The binder covers a patch near the C-terminus of 3-oxoadipate enol-lactonase from Comamonas, where a strand and its neighbouring helices and loops present a mix of nonpolar side chains, polar groups and exposed backbone. The binder is a nanobody (VHH). All structures and outcomes here are predictions from a structural model, plausible but untested by experiment.

Target sequence: MPTVHLNQNHIHYAFDETAGADKPVLVLSNSLGTSMSMWEPQRPLFAHYRVLRYDTRGHGGSSSDPGPYTMAQLGQDVIALMDHLGIAKAHFCGLSMGGMVGIHLAIHAADRFDKLVLANTNAHTASPQFWQARITTLRSEGGIANIADGVMARFFSPEFTLLHSDTVARFKADMLATSLAGYTACCAAIRDMDFRAGLPNIANPVLVIVGNKDQAAPPEHGQFIANQVQSGAVLALDAAHISNVEAADAFSQAVQRFLG

Starting binder: EVQLVESGGGVVQPGRSLRLSCAASGFTVSRHVIHWVRQAPGKGLEWIGNIWLGGSTDYNPSLKSLVTISRDDSTNTLYLQMNSLRAEDTAIYYCARNLRVGGDGNVPFGYWGKGTLVTVSS

Computed backbone of the complex, before any changes:
């Protein structure tokens, strides 16, 4: 798996170009506490796009420099990776924290992107107090283990967890293996973000995906994004927070239909 | 400022065809996914289909052989063509922008027209 060193950091990434050099690039951006492996159910898209996956700063095989992080820093990591690979323009699909990164990029680097899919996400953190309390809990004895079960219960519906316990266990293991410093630094980025004033300036076509059972990013948050952007649509899936896994086929079909 | 205005409803005999129109203002129809939805008397909302930015369409499987959605970008107008109308097609027909298809049955959030009534009656 290739790694690139960017601005005193290194980013672990995978760039699958088997679709062919004439196909558009699609960047996939991860949820907090996951790795690029979260996108394995989206392999059907790899027949149509050159797919760029990466581990978010503080996660997986990427560097875990001390925080706090900002969404601007996380967005600049995407731009630096695209520059390293010679990608002038790409589609973008981000889920949760990756969706927040996508909003930042659509406001501040719009010329580098065509269409965006923003899944299970928000433009603004309604309760910064919740995220500050999470940072405090992460700093106590036990670290990420203190929150892991609660996070898994929001990631997947009870029905999915019952039927697909191996998948949920893999997500929990990835979360537990995440750098405590990196995870905590990303929590600060989520705590502090507010993109509401910038949403009306987004001219890129945007598809918002929401999960009907999503308690971490409730559907009304995605609906707000779709209503505010200049070219927006919204689709609801029968899933909780990690809808690209829980409703993998419907998610992949919606992305392909939107991107064309 | 976003407005959607349906027209073309009325009383029609069974077996006939009818085309409904949805005139949009305050936005460009080709930049959004636009939906047709209907509500029969005493029933919940039924999604008919949509038209995507590039002009491709998706339909409720139970209705796909009976309806066609199209768009005229030069007039900023959508159409719903309905064929072989039946009494059960009696409904108020709406067009909507940013409709959350696949929701949990709560009131959809989005921009709606006021609807046009179609009555299929002998």

Numbering runs sequentially along each chain, without an antibody scheme; residues numbered above 200 belong to the target. Each round makes substitutions in the template, the best binder so far, and is compared with it.

## Round 1: V33I

V33, in CDR1, rests against A233 on the target strand. Changing it to isoleucine is predicted to be very helpful, and the variant becomes the template. I33 meets the same alanine, so its extra methyl group probably improves the fit of an existing nonpolar contact.

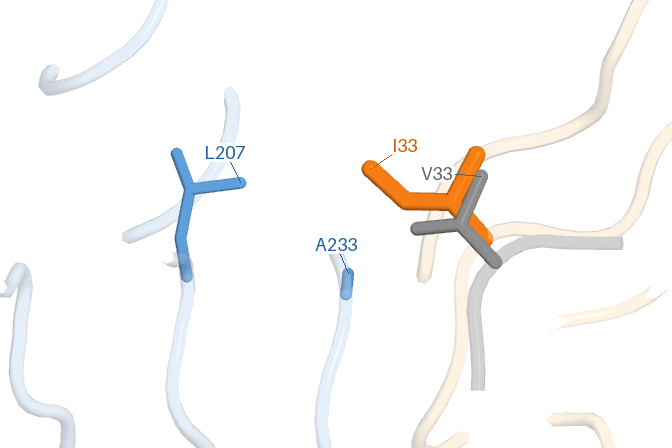
V33I beside target L207 and A233, with the old side chain gray, the new one orange and target residues blue. These views use one predicted model apiece and draw its polar contacts as dashes; the text goes by what most predictions agree on, which may be fewer bonds.

## Round 2: W52T and G110L

W52 in CDR2 lies against target A254, R257 and F258, while G110 in CDR3 grazes Q223 and N227. The pair of substitutions badly underperforms in silico and is dropped. No reliable pose emerges. Threonine may be too small to cover the helix, or leucine may crowd CDR3.

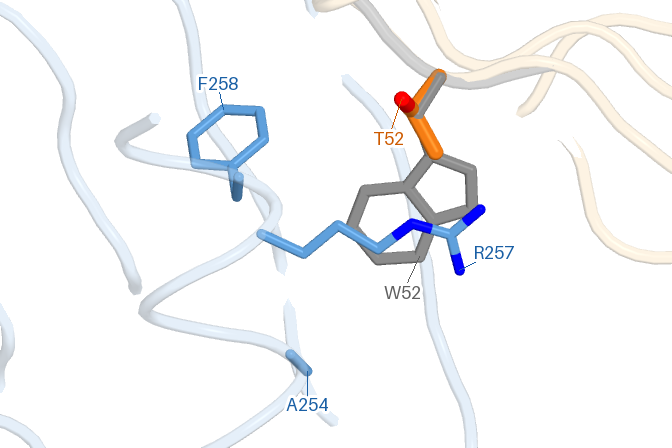
W52T laid onto the template's pose, with target A254, R257 and F258.

## Round 3: R100M and F109G

In CDR3, R100 contacts target V210, P219, V234 and A236, and F109 brushes Q223 and N227. The modelled interaction gets stronger, and both substitutions are kept. M100 has the same partners as the arginine, while G109 retains only a faint contact with Q223. An uncharged chain plausibly suits this nonpolar patch better, though removing the phenylalanine may also contribute.

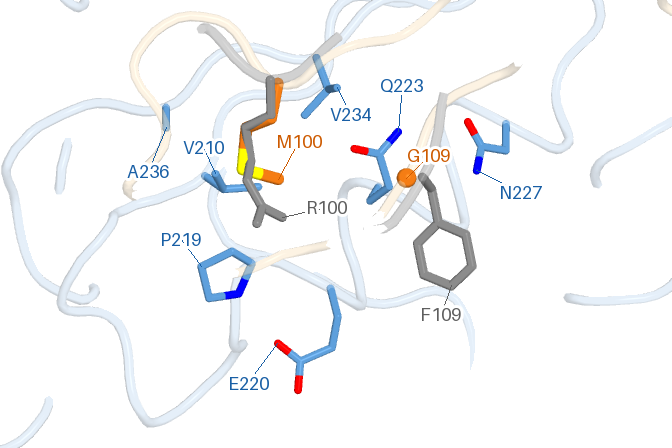
R100M and F109G with target V210, P219, E220, Q223, N227, V234 and A236.

## Round 4: N98S and G102D

N98 in CDR3 hydrogen-bonds to target N227 and the backbone of A226, and through its own backbone to Q223. The backbone of G102 bonds to target N212. Together the substitutions are predicted to be very harmful, so the template stands. The variant cannot be placed with confidence. Serine may fall short of asparagine's partners, or aspartate may restrict a loop that needs glycine's flexibility.

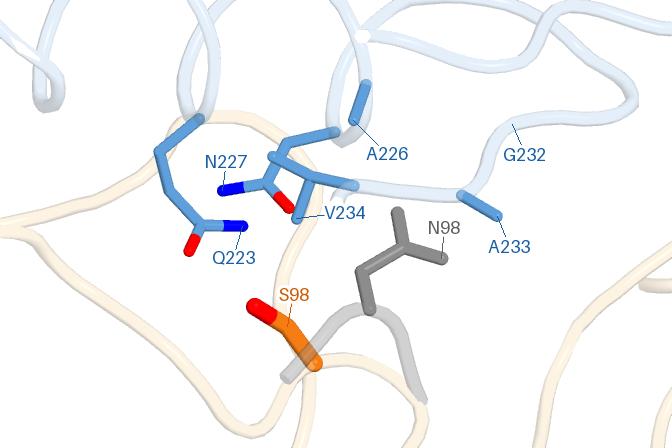
N98S laid onto the template's pose, with target Q223, A226, N227, G232, A233 and V234.

## Round 5: R31K and N98G

R31 in CDR1 hydrogen-bonds to the backbone of target A203 and both touches and bonds to S231; N98 links Q223, A226 and N227. The modelled interaction gets much weaker, and neither change is kept. K31 holds S231 but loses A203, and G98 retains only the backbone bond to Q223. Lost side-chain hydrogen bonds at either position could be responsible.

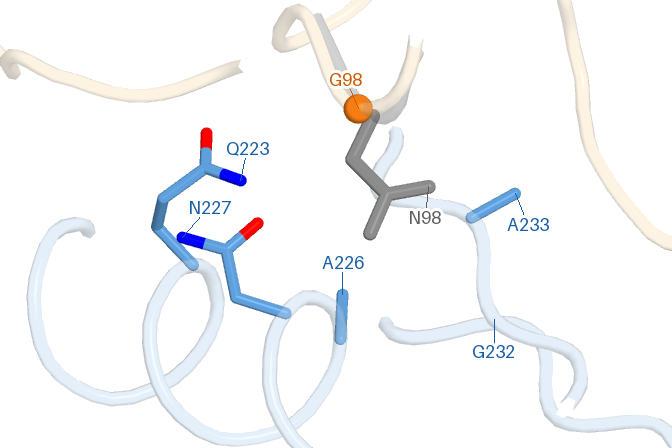
N98G with target Q223, A226, N227, G232 and A233.

## Round 6: M100S

M100 sits among target V210, P219, V234 and A236. Serine here underperforms by a wide margin in silico, so methionine stays. There is no dependable pose, but this lone substitution suggests that a short polar side chain cannot cover the nonpolar patch.

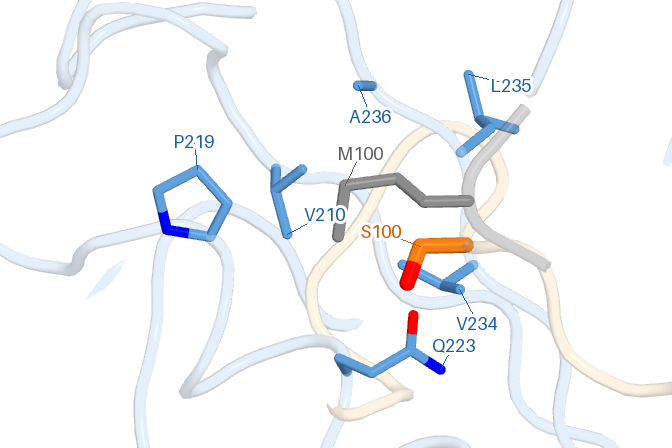
M100S laid onto the template's pose, with target V210, P219, Q223, V234, L235 and A236.

## Round 7: W52F and Y111F

W52 leans on target R257 and F258, while Y111 in CDR3 lies against N227 and hydrogen-bonds to its backbone. This combination is predicted to do great harm and is set aside. F52 reaches only R257, and F111 has no lasting target contact. Both remain aromatic, so the larger ring system, the hydroxyl or both appear to matter.

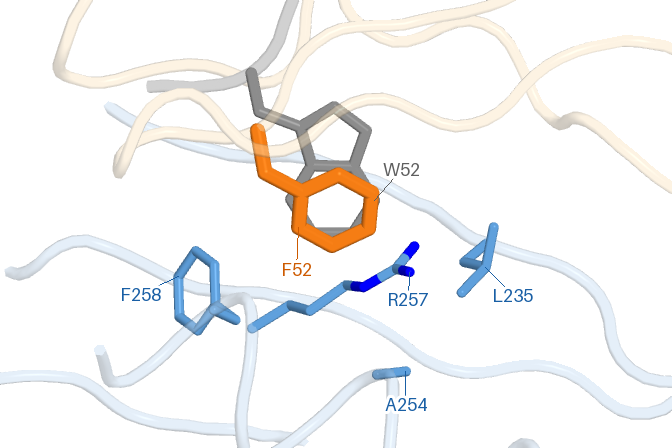
W52F with target L235, A254, R257 and F258.

## Round 8: H32T and W52R

H32 in CDR1 touches target S231 and hydrogen-bonds to the backbone of Q230 and G232; W52 covers R257 and F258. The result is a far weaker modelled interaction, leaving the template unchanged. The pose is uncertain. Arginine could be repelled by target R257, and threonine may not reach the backbone that histidine does.

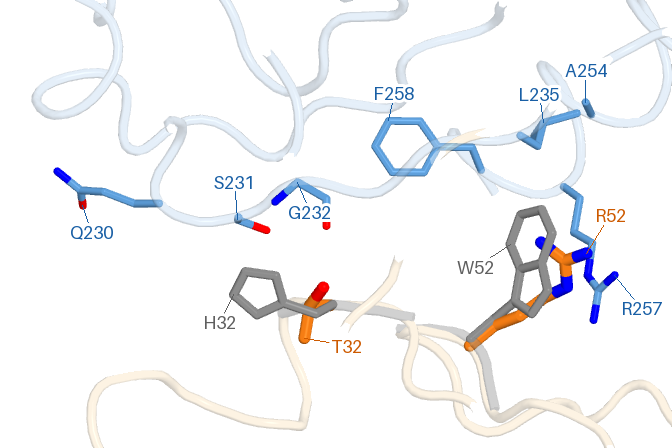
W52R and H32T laid onto the template's pose, with target Q230, S231, G232, L235, A254, R257 and F258.

## Round 9: L53I and G103N

L53 in CDR2 contacts target F258, and G103 in CDR3 skims N212 and A236. In silico the variant greatly underperforms, and it is discarded. I53 still meets F258 and N103 skims only N212, while binder M100 loses its contact with A236. A shift in CDR3 is possible, but these small changes hardly explain so large a drop.

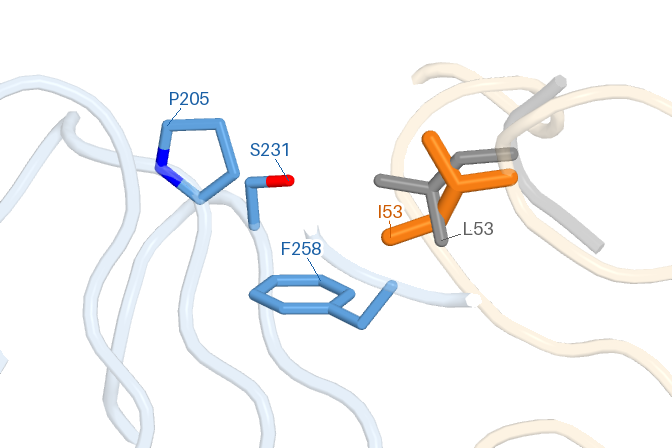
L53I with target P205, S231 and F258.

## Round 10: N98H and V107K

N98 bonds to target Q223, A226 and N227, and V107 in CDR3 rests on E220 of the same helix. Replacing both is predicted to be highly harmful, and neither change carries forward. No trustworthy pose results. Lysine might in principle pair with E220, but it may disturb the loop, or histidine may be too bulky for asparagine's place.

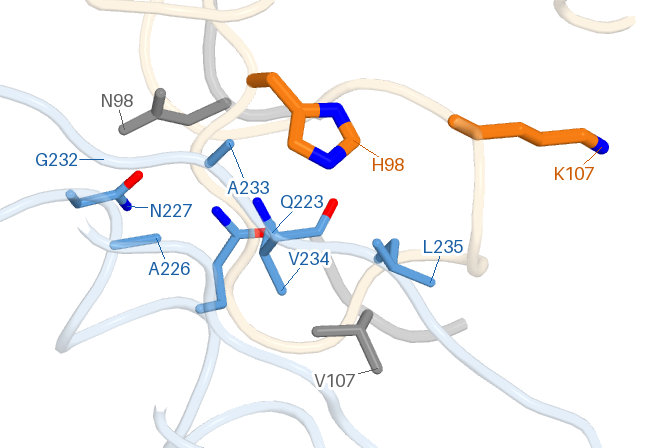
N98H and V107K laid onto the template's pose, with target Q223, A226, N227, G232, A233, V234 and L235.

## Round 11: M100I and P108S

M100 covers target V210, P219, V234 and A236, while P108 in CDR3 only brushes Q223. This variant outperforms the template in silico and replaces it. I100 lies against P219 and Q223, and the backbone of S108 hydrogen-bonds to Q223.

Elsewhere, binder R31 and N98 gain bonds to the backbone of target G232, and R97 to that of N227. R31 lets go of A203, and H32 of Q230 and S231. Removing proline frees a backbone NH and may let the loop settle differently, but neither substitution can be credited alone.

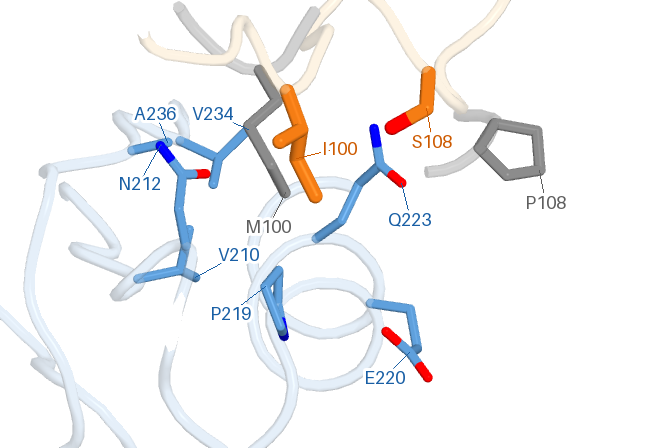
M100I and P108S with target V210, N212, P219, E220, Q223, V234 and A236.

## Round 12: R31K and S56I

R31 now touches target S231 and bonds through its backbone to S231 and G232; S56 in CDR2 hydrogen-bonds to R257. The modelled interaction weakens, so the template is retained. K31 preserves arginine's contacts, but I56 merely rests against R257, and binder W52 loses F258. These contacts point tentatively to the loss of a polar partner for R257.

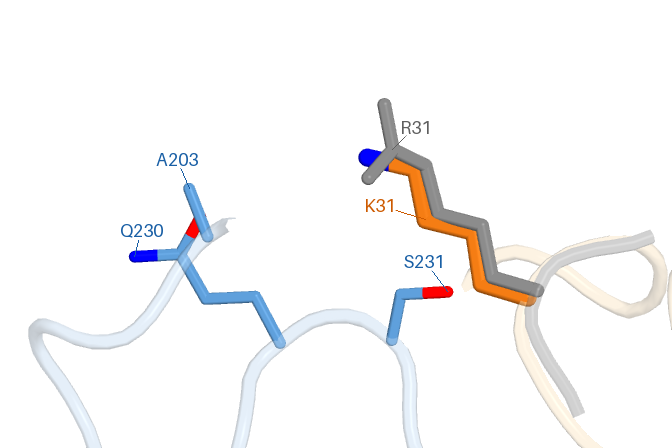
R31K with target A203, Q230 and S231.

## Round 13: W52Y and L53V

W52 spans target L235, R257 and F258, with L53 lightly touching S231, A233 and F258. The smaller pair is predicted to be very harmful and is not adopted. Y52 keeps L235 and R257 and adds a hydrogen bond to the latter, but neither new residue reaches F258. Binder R31 and R97 also lose their hydrogen bonds to the target, suggesting that the disturbance spreads beyond CDR2.

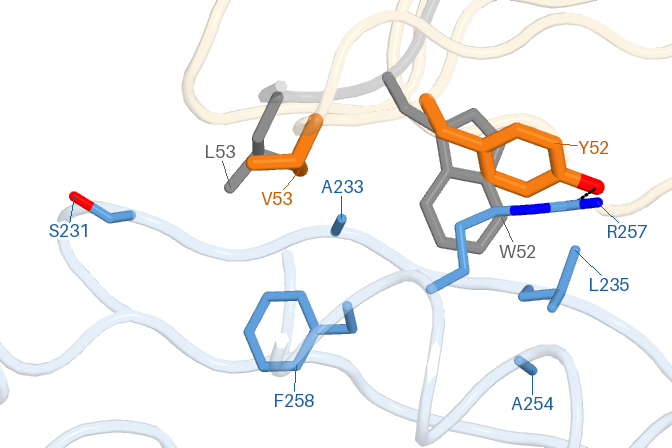
W52Y and L53V with target S231, A233, L235, A254, R257 and F258.

## Round 14: R97G

R97 in CDR3 hydrogen-bonds to the backbone of target N227. With glycine the modelled interaction gets weaker, so arginine remains. G97 makes no stable target contact; the missing bond, and perhaps a looser loop, probably accounts for the cost.

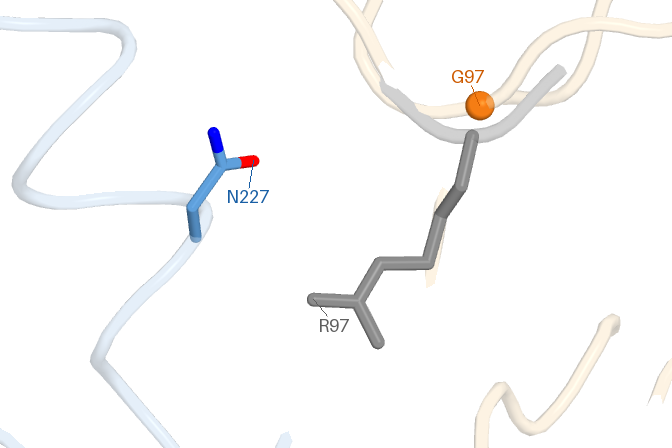
R97G with target N227.

## Round 15: W52Y and G102K

W52 lies across target L235, R257 and F258, and G102 just reaches N212. The variant underperforms in silico and is not kept. Y52 touches and hydrogen-bonds to R257 alone, K102 lies against N212, and binder R97 loses its bond to N227. The new contacts seem not to repay the lost nonpolar coverage, though tyrosine is never tested alone.

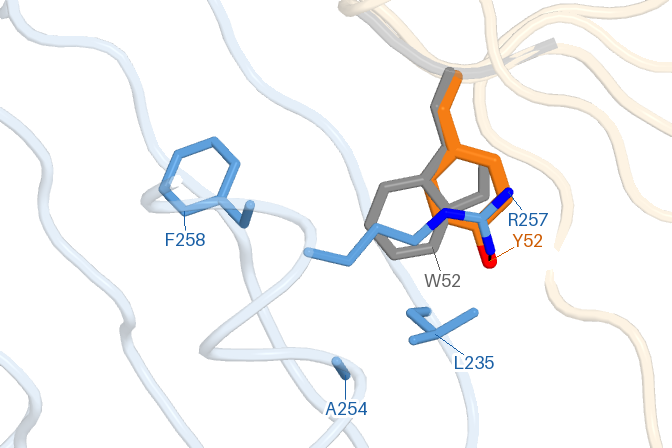
W52Y with target L235, A254, R257 and F258.

## The best design

The round 11 variant ranks highest and far outperforms the start in silico, with a confidently predicted interface. It carries V33I, R100I (by way of methionine), P108S and F109G.

Final binder: EVQLVESGGGVVQPGRSLRLSCAASGFTVSRHIIHWVRQAPGKGLEWIGNIWLGGSTDYNPSLKSLVTISRDDSTNTLYLQMNSLRAEDTAIYYCARNLIVGGDGNVSGGYWGKGTLVTVSS

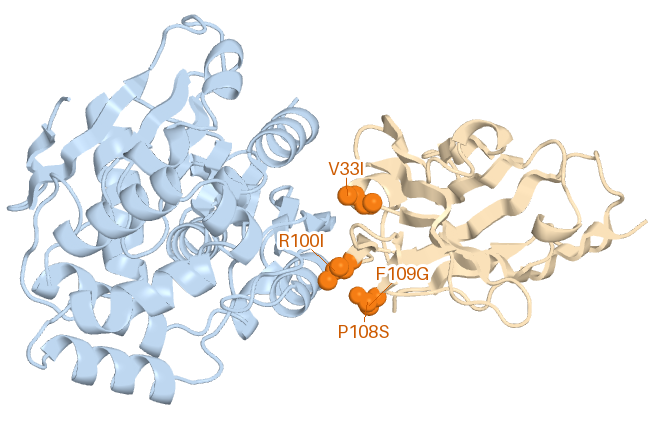
The final complex, with the target pale blue, the binder pale orange and side chains that differ from the start as orange spheres.

## What this target wants

The predictions favor well-fitted nonpolar side chains: isoleucine at binder position 33 against target A233, isoleucine or methionine at 100 near P219, and tryptophan at 52 across L235, R257 and F258. Every variant lacking W52 ranks lower, although each carries another substitution too.

Around these, they favor polar contacts, many to the target's backbone. Binder R31, H32 and N98 bond to G232, R97 and N98 to N227, and the backbones of N98 and S108 to Q223. Y111 rests on N227, while target R257 takes a hydrogen bond from S56 and a salt bridge from D58.

The clearest things to avoid, each shown by a single substitution, are a small polar residue at 100 and removal of the R97 side chain. On the less direct evidence of paired substitutions, the predictions also discourage replacing W52 or N98, making position 56 nonpolar, or assuming that conservative swaps at 53 and 111 are harmless.